Side-chain replacements in a minibinder for ribosomal protein bS6

The target is small ribosomal subunit protein bS6 from Chrysiogenaceae.

Target sequence: MKKYELMFILKPELDEQQLADYIARVDGIIARYEGTIDKFENWGKKKLAYEIDNKSFGFYYLYHLSCASALIDELERNFKISDEMMRFISLRLDKKALEALSKAEQSKAAAAQAQTAQYAASVSAEEPESEDAEAPAAAQEESEA

Starting binder sequence: NELEAFFLERMQIVDNLDEFRKVLKFMFSLYGLKSLKEARKKFEKIAKKADDKEKLEKRLKVFKKKLKEYEKNQ

Predicted structure:
Amino acid sequence: MKKYELMFILKPELDEQQLADYIARVDGIIARYEGTIDKFENWGKKKLAYEIDNKSFGFYYLYHLSCASALIDELERNFKISDEMMRFISLRLDKKALEALSKAEQSKAAAAQAQTAQYAASVSAEEPESEDAEAPAAAQEESEA
Amino acid sequence: NELEAFFLERMQIVDNLDEFRKVLKFMFSLYGLKSLKEARKKFEKIAKKADDKEKLEKRLKVFKKKLKEYEKNQ
């Protein structure tokens, strides 16, 4: 068993059902090859740095897998023939790489907590009488219906 | 750009030249880079904008070393 990181980008014209169906196919292949999904992230729709086939956006997905290389080979084979696929990459992660990623994740979480606390303090200090003024507008709209 | 930071990190993490080559080719296709010189310039700009300059300078040094190894083996 080895650890892999898999990223792929699906075409922007796919709707929610088509995206879900594609992910179900990927998950089915993983299950058939007895792979374990250690991590799954849906990054959503993101702008491409370069226009591909007249498209400026794509749907990004990230997996971490514990599996034999045969699963990765099969996934890549399927990706190469898929009409839904724009780009994909698979990377093997050794123990050192996994430790580096875990350490980076901890550092990002700590920084995010500090920024959130600073933002919350700033908002409380500036505060916001304008938020109270919006309630009357909603009531007026109901009377018109 | 978070995608650029993501792949710069991956280039430093992978020890294998083949995996480094895969990430580099993927970045070329995703960002429209046409040469190794352009790739180096782009990653230098990312390193200058980072909050932790010492960490990103170290990553850039590793990137440049691996890039030289890649060119030598072509």
């Amino acid at each position: 068993m080895k650890k892999y990181e898999l990223m792929f980008i699906l075409k922007p014209e796919l709707d929610e059902q088509q995206l879900a169906d594609y992910i179900a196919r990927v998950d089915g292949i993983i299950a058939r090859y007895e792979g374990t999904i250690d991590k799954f992230e849906n990054w959503g729709k993101k702008k491409l740095a370069y226009e591909i086939d007249n498209k400026s956006f794509g749907f990004y997905y990230l997996y971490h897998l514990s599996c034999a290389s045969a699963l990765i080979d099969e996934l890549e084979r399927n990706f190469k023939i898929s009409d839904e696929m724009m780009r994909f990459i698979s990377l093997r992660l050794d123990k050192k790489a996994l430790e580096a990623l875990s350490k980076a994740e901890q550092s990002k979480a700590a920084a995010a907590q500090a920024q959130t606390a600073q933002y919350a303090a700033s908002v409380s200090a500036e505060e916001p009488e304008s938020e109270d003024a919006e309630a009357p507008a909603a009531a007026q709209e109901e009377s018109e219906a | 750009n978070e995608l650029e930071a993501f792949f710069l990190e991956r280039m430093q993490i992978v020890d294998n030249l083949d995996e480094f080559r895969k990430v580099l080719k993927f970045m070329f296709s995703l960002y429209g880079l046409k040469s190794l010189k352009e790739a180096r310039k782009k990653f230098e700009k990312i390193a200058k904008k980072a909050d932790d300059k010492e960490k990103l300078e170290k990553r850039l040094k590793v990137f440049k070393k691996k890039l030289k190894e890649y060119e030598k083996n072509q």

All structures and outcomes here are computed predictions rather than measurements, so real binding may differ.

Step 1. The Phe6Val, Leu30Val variant is predicted to bind the target worse than the starting design. In that design, binder Phe6 rests against target Met7 and Trp43, while binder Leu30 shares a backbone hydrogen bond with target Tyr50. The variant cannot be placed reliably on the target. Valine is shorter than either residue and less suited to a helix, so either replacement could be responsible.

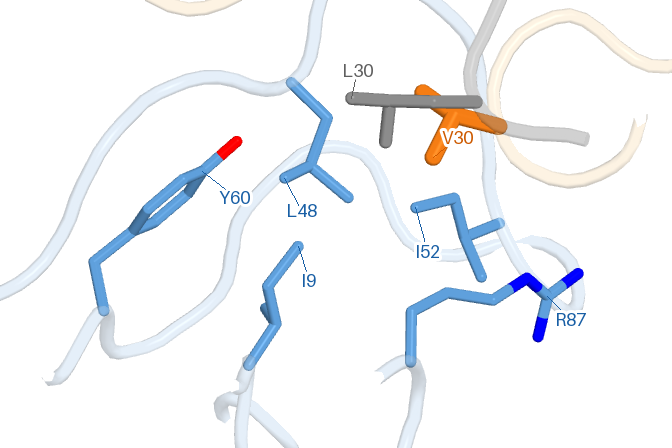
Leu30Val near target Ile9, Ile52, Tyr60 and Arg87, with the old side chain gray, the new one orange and target residues blue. Each close-up shows one of several predicted models, with close polar atoms joined by dashes; only those that persist from model to model count as bonds in the text.

Step 2. Per the model, binding after Phe26Arg and Tyr31Phe moves downward relative to the current lead, still the starting design. On the binder's second helix, Phe26 lies against target Arg87, Phe88 and Ile89, and Tyr31 touches target Ala49. The new contacts are uncertain. A positive charge probably suits this partly hydrophobic patch poorly, especially beside another arginine, but the lost tyrosine hydroxyl may also matter.

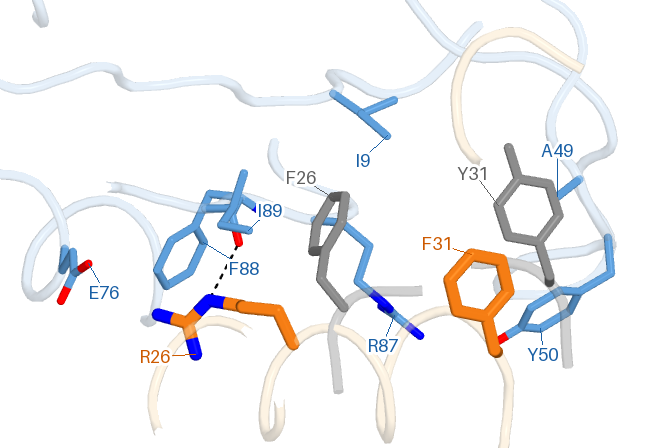
Phe26Arg and Tyr31Phe with target Ala49, Tyr50, Arg87, Phe88 and Ile89.

Step 3. The Leu3His, Arg10Trp mutant looks like a setback in the prediction. On the binder's first helix, Leu3 contacts target Trp43 and Tyr60, while Arg10 forms a salt bridge with target Glu5 and runs along target Leu91 and Leu101. No dependable arrangement emerges for the mutant. Tryptophan cannot keep the charge pair, and histidine is more polar than leucine, so both are plausible causes.

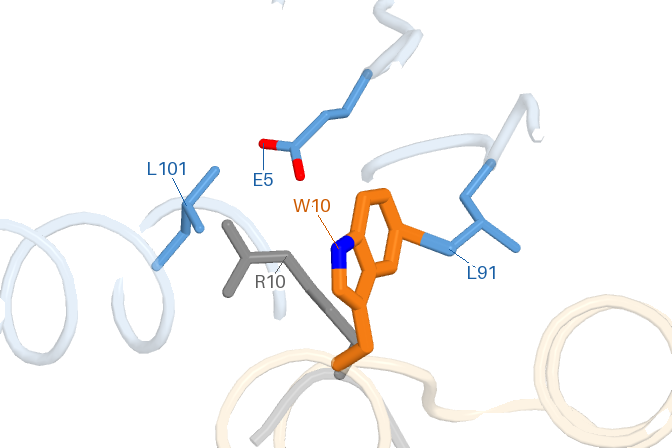
Arg10Trp with target Glu5, Leu91 and Leu101.

Step 4. The Phe6Ile variant is expected to bind worse than the current lead. The binder loses the ring that meets target Met7 and Trp43, and its position on the target becomes uncertain. Since isoleucine is also hydrophobic, this single replacement suggests that the site needs the reach or flat face of an aromatic ring.

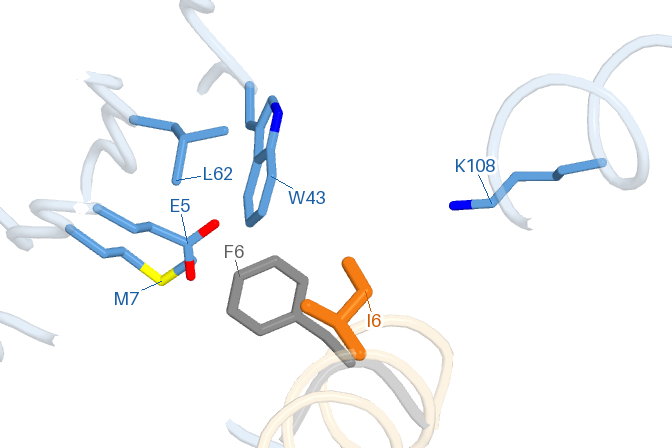
Phe6Ile with target Glu5, Met7, Trp43 and Leu62.

Step 5. Modelled binding after Leu3Glu and Arg10Leu falls below that of the current lead. One replacement puts a charge where the binder touches target Trp43 and Tyr60, and the other removes the charge that pairs with target Glu5. Either mismatch could explain the decline, though there is no trustworthy bound structure to check them against.

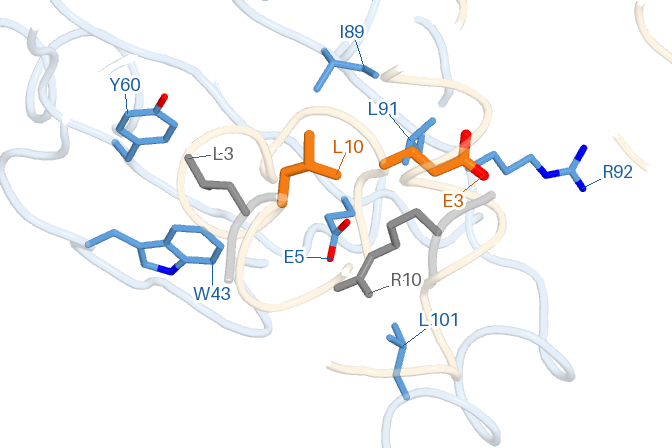
Leu3Glu and Arg10Leu, laid onto the earlier design's pose, with target Glu5, Trp43, Tyr60 and Leu91.

Step 6. The Asp15Ala, Phe26Tyr mutant looks like a move backward in the model. Binder Asp15 sits in a loop close to the like charge of target Asp94, a repulsion that alanine should remove. Tyrosine adds a hydroxyl to the ring facing target Arg87, Phe88 and Ile89. The mutant's placement is unreliable, and the two effects cannot be separated.

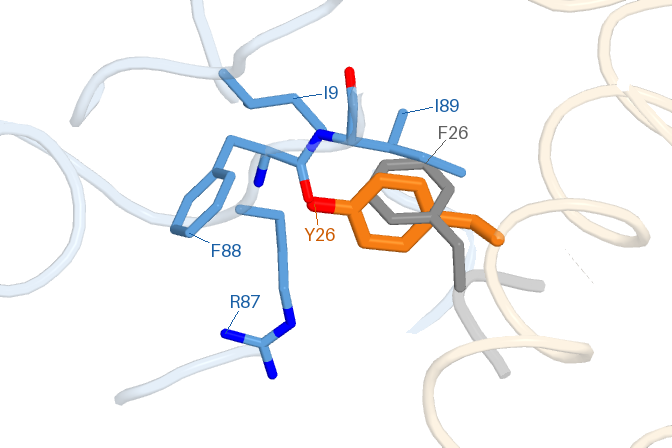
Phe26Tyr, laid onto the earlier design's pose, with target Ile9, Arg87, Phe88 and Ile89.

Step 7. The Ile13Leu variant is predicted to bind about as well as the current lead. Binder Ile13 nestles against Ala97, Ala100 and Leu101 on a target helix. Leucine has the same size and a similarly nonpolar character, which may explain the tolerance, although its own contacts cannot be assigned with confidence. The starting design remains the current lead.

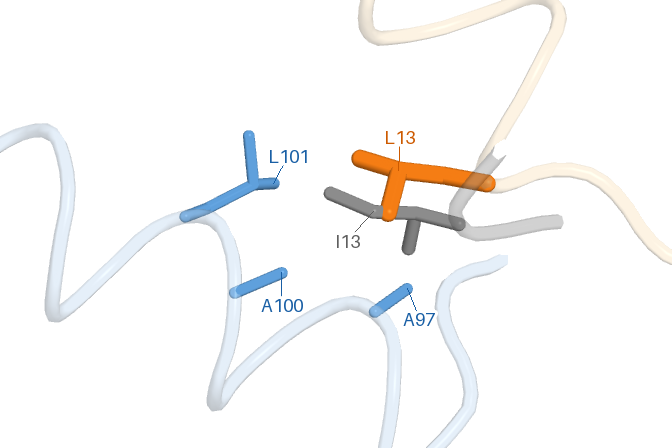
Ile13Leu with target Ala97, Ala100 and Leu101.

Step 8. Per the model, binding after Asn1Ser and Glu2Met moves sharply upward. Binder position 1 makes no lasting target contact in either form. At position 2, glutamate's salt bridge with target Lys46 gives way to methionine packing against both Lys46 and Trp43. Covering an aromatic surface can be worth more than an exposed charge pair, so methionine is a plausible contributor, though it is not tested alone.

Elsewhere, binder Phe26 reaches target Met7, and binder Ser29 gains a backbone hydrogen bond to target Tyr50. Binder Leu3, Phe7 and Arg10 stop packing against target Trp43, Met7 and Glu5, respectively. Both replacements are carried forward in the current lead.

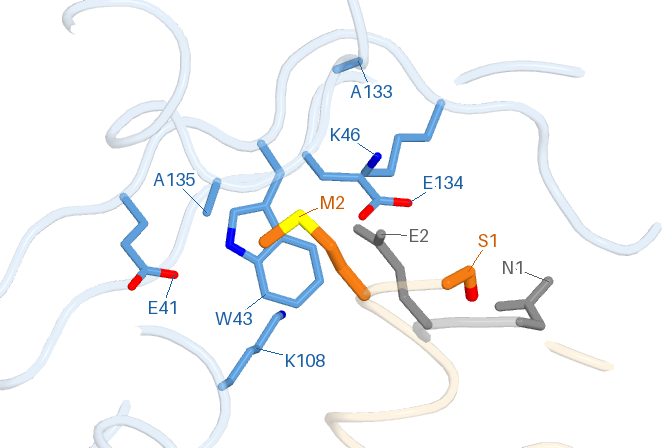
Asn1Ser and Glu2Met with target Glu41, Trp43 and Lys46.

Step 9. The Phe6Thr mutant looks like a large loss in predicted binding. In the current lead, binder Phe6 presses against target Met7, whereas with threonine the model finds no convincing fit. A small, polar side chain probably cannot supply the broad surface that a ring offers to methionine.

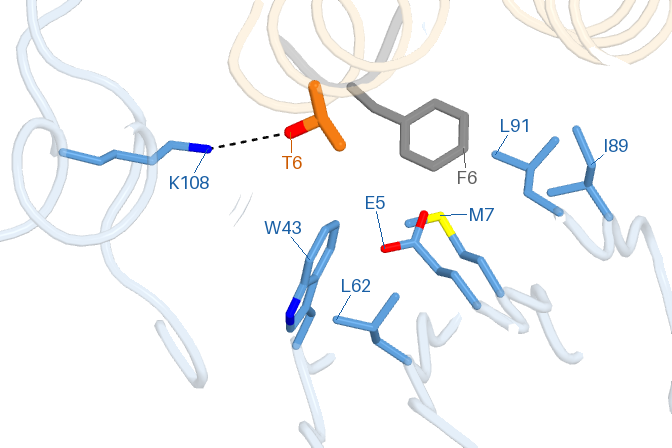
Phe6Thr with target Glu5, Met7, Trp43 and Leu62.

Step 10. The Glu9Arg variant is computed to bind far worse than the current lead. Binder Glu9 only grazes target Leu101 and Ala104, and arginine is similarly remote from target Ala100 and Ala104. Yet the whole binder shifts. Its Leu3, Phe7 and Ser29 regain their starting packing against target Trp43, Met7 and Arg87, while its Phe26 leaves target Met7 and its Leu30 leaves target Arg87. The local contacts do not explain why this charge reversal costs so much.

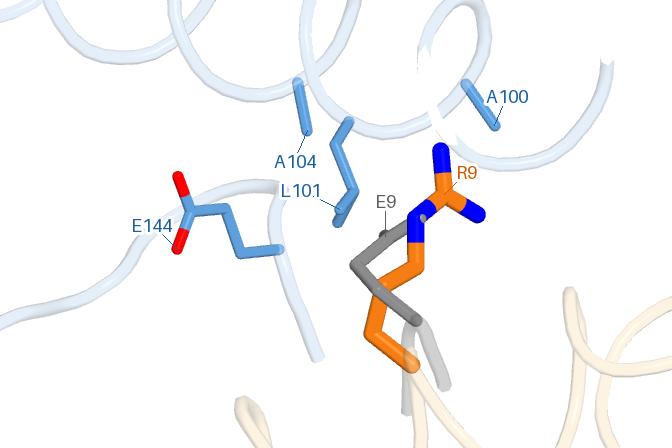
Glu9Arg with target Ala100, Leu101 and Ala104.

Step 11. Modelled binding after Phe6Lys drops steeply relative to the current lead. The ring against target Met7 becomes a flexible, charged chain, and no reliable complex results. Lysine might in principle pair with nearby target Glu5, but any such attraction appears insufficient to replace aromatic packing.

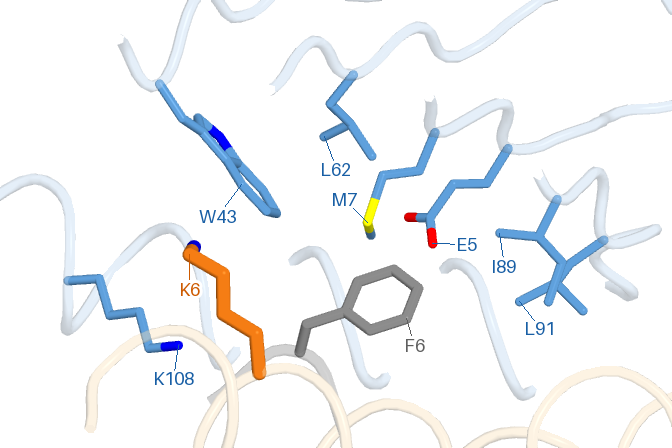
Phe6Lys with target Glu5, Met7, Trp43 and Ile89.

Step 12. The Glu19Gly mutant looks like a major setback in the prediction. Binder Glu19, on the second helix, lies along target Leu91 and Arg92 and hydrogen-bonds to the Arg92 backbone. Glycine has no side chain for either job, and the mutant's placement is uncertain. Glycine also tends to loosen helices, so both lost contacts and lost rigidity may contribute.

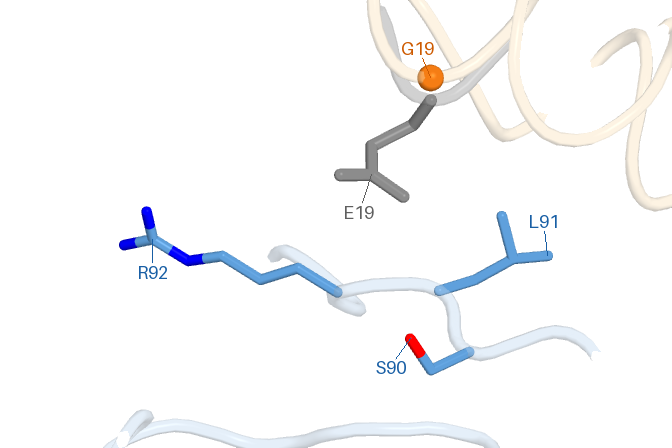
Glu19Gly with target Ser90, Leu91 and Arg92.

Step 13. The Phe6Leu variant is expected to bind far worse than the current lead. The phenylalanine contact with target Met7 is given up, with no clear arrangement in its place. Leucine is hydrophobic and favors helices, so polarity and helix strain cannot account for all the losses at this position. The missing ring is the likelier common cause.

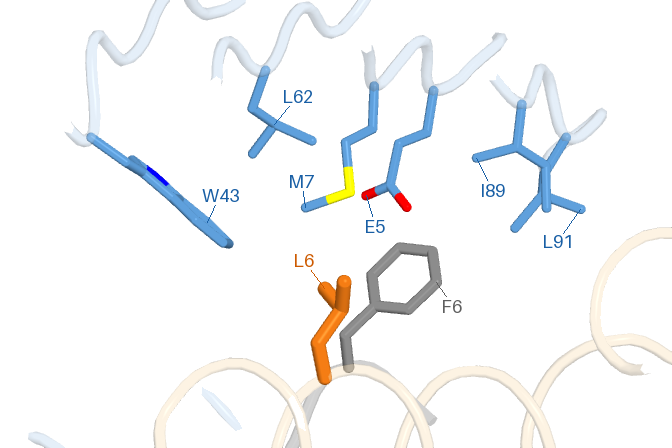
Phe6Leu with target Met7, Trp43, Leu62 and Leu91.

Step 14. Per the model, binding after Phe6Lys and Glu19Asp moves far downward. The binder loses its ring at target Met7 and shortens the acid that reaches the backbone of target Arg92, leaving the new contacts unresolved. Phe6Lys alone gives a large predicted loss in step 11, so this pair says little about aspartate.

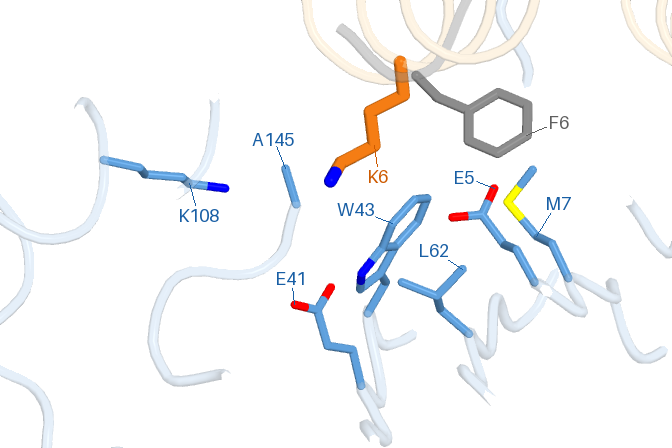
Phe6Lys with target Glu5, Met7, Glu41 and Trp43.

Step 15. The Phe6Tyr, Asp15Asn mutant looks like an improvement in predicted binding. Binder Tyr6 keeps the contact with target Met7, also packs against target Glu5 and Trp43, and hydrogen-bonds to Glu5. In the binder loop, Asn15 forms a hydrogen bond with target Asp94, where aspartate presented a like charge.

Each replacement thus gives a target acid a hydrogen-bond partner, and neither can take sole credit. The gain comes even though binder Met2 loses target Lys46 and binder Arg10 loses target Leu91. This variant becomes the current lead.

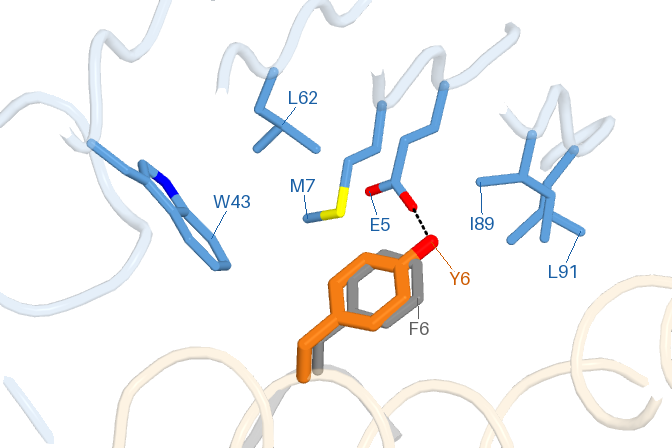
Phe6Tyr with target Glu5, Met7, Trp43 and Leu62.

Step 16. The Lys58Asn variant is predicted to bind about as well as the current lead. Position 58 lies on the binder's fourth helix, and neither side chain keeps a steady contact with the target, which fits the neutral result. Binder Met2 touches target Lys46 again, without evident benefit. The replacement is not kept.

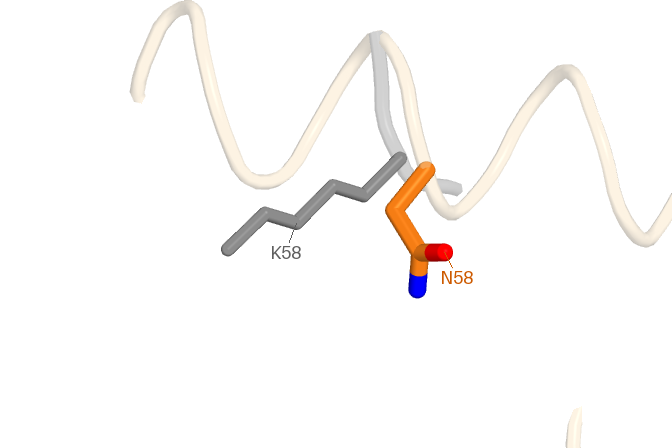
Lys58Asn, with no target residue close enough to be drawn.

Step 17. Modelled binding after Leu30Met rises above that of the current lead. By now, binder Leu30 sits against target Ile9 and Arg87. Methionine keeps both contacts and extends to target Ile52 and Tyr60, although binder Phe26 loses its contact with Arg87. The longer, unbranched chain probably reaches nonpolar surface that leucine cannot. This single replacement is carried forward.

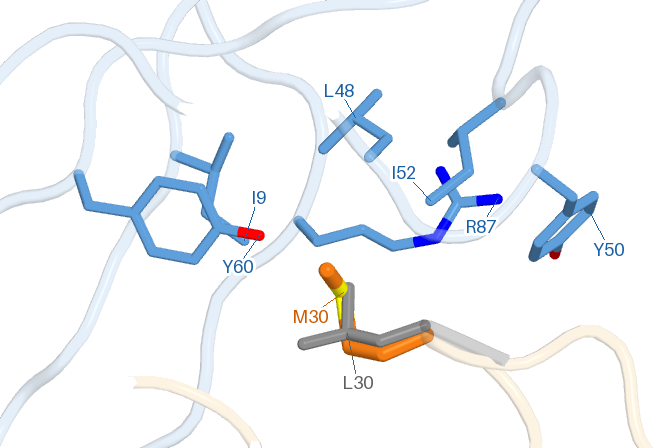
Leu30Met with target Ile9, Ile52, Tyr60 and Arg87.

Step 18. The Glu19Asp, Phe26Tyr mutant looks much worse than the current lead in the model. Binder Asp19 only brushes target Leu91 and Arg92 and lacks glutamate's hydrogen bond to the backbone. Binder Tyr26 keeps target Met7, Phe88 and Ile89 and adds Arg87.

Some packing is gained elsewhere, but binder Asn15 and Ser29 lose their hydrogen bonds to target Asp94 and Arg87, and binder Lys22 leaves target Leu91. An acid too short to reach is a reasonable explanation. However, Phe26Tyr also accompanies the decline in step 6, and neither replacement is tested alone.

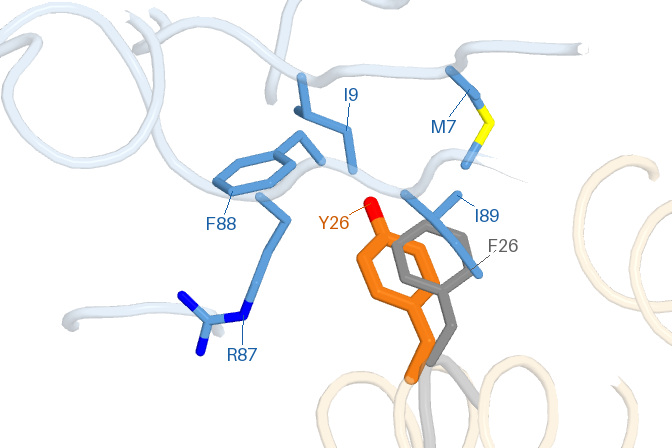
Phe26Tyr with target Met7, Arg87, Phe88 and Ile89.

Step 19. The Ser29Gln, Tyr31Arg variant is computed to bind far worse than the current lead. Binder Ser29 makes a backbone hydrogen bond to target Tyr50 and another hydrogen bond to target Arg87, whereas glutamine makes neither and scarcely meets Arg87. At binder position 31, packing moves from target Ala49 to Tyr50. Binder Met30 loses target Tyr60, while binder Met2 and Phe26 regain target Lys46 and Arg87. The longer side chains may unsettle this end of the helix, but their separate shares are unknown.

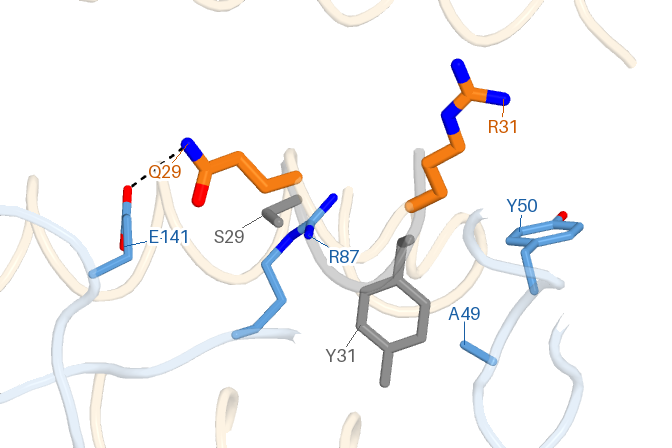
Ser29Gln and Tyr31Arg with target Ala49, Tyr50 and Arg87.

The best design overall is the one from step 17, which is predicted to bind far better than the start and has a confidently modelled interface. It carries Asn1Ser, Glu2Met, Phe6Tyr, Asp15Asn and Leu30Met.

Final binder sequence: SMLEAYFLERMQIVNNLDEFRKVLKFMFSMYGLKSLKEARKKFEKIAKKADDKEKLEKRLKVFKKKLKEYEKNQ

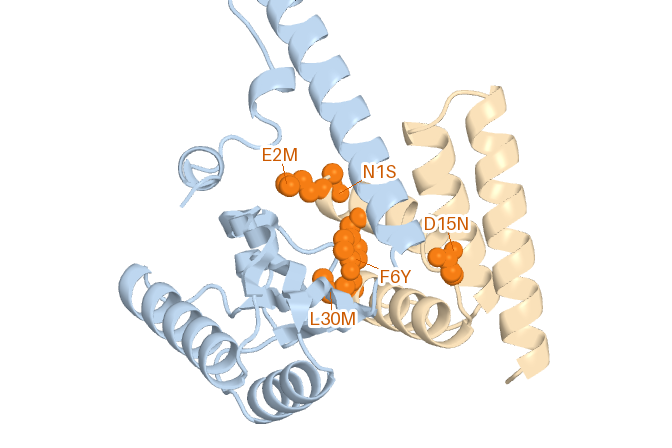
The whole final complex, with the target pale blue, the binder pale orange and the side chains that differ from the start as orange spheres.

Against this target, the predictions favor an interface carried by two binder helices and the loop between them. On the first helix, the clearest preference is an aromatic ring at position 6 against target Met7, with tyrosine also able to bond to target Glu5. The favored design has methionine at position 2 against target Trp43, arginine at 10 paired with target Glu5, and isoleucine at 13, where leucine seems tolerated. In the loop, a neutral amide at 15 partners target Asp94.

On the second helix, the predictions favor glutamate at 19, long enough to reach the backbone of target Arg92, and methionine at 30, spanning target Ile9, Ile52 and Tyr60. They also support keeping binder Phe26, Ser29 and Tyr31, though only through paired replacements. Binder Lys22 and Val23 contact target Leu91 but are untested. The changes to avoid, as modelled, are removing the ring at 6, trimming the side chain at 19, placing arginine at 9 and, less certainly, putting charges where nonpolar side chains meet the target.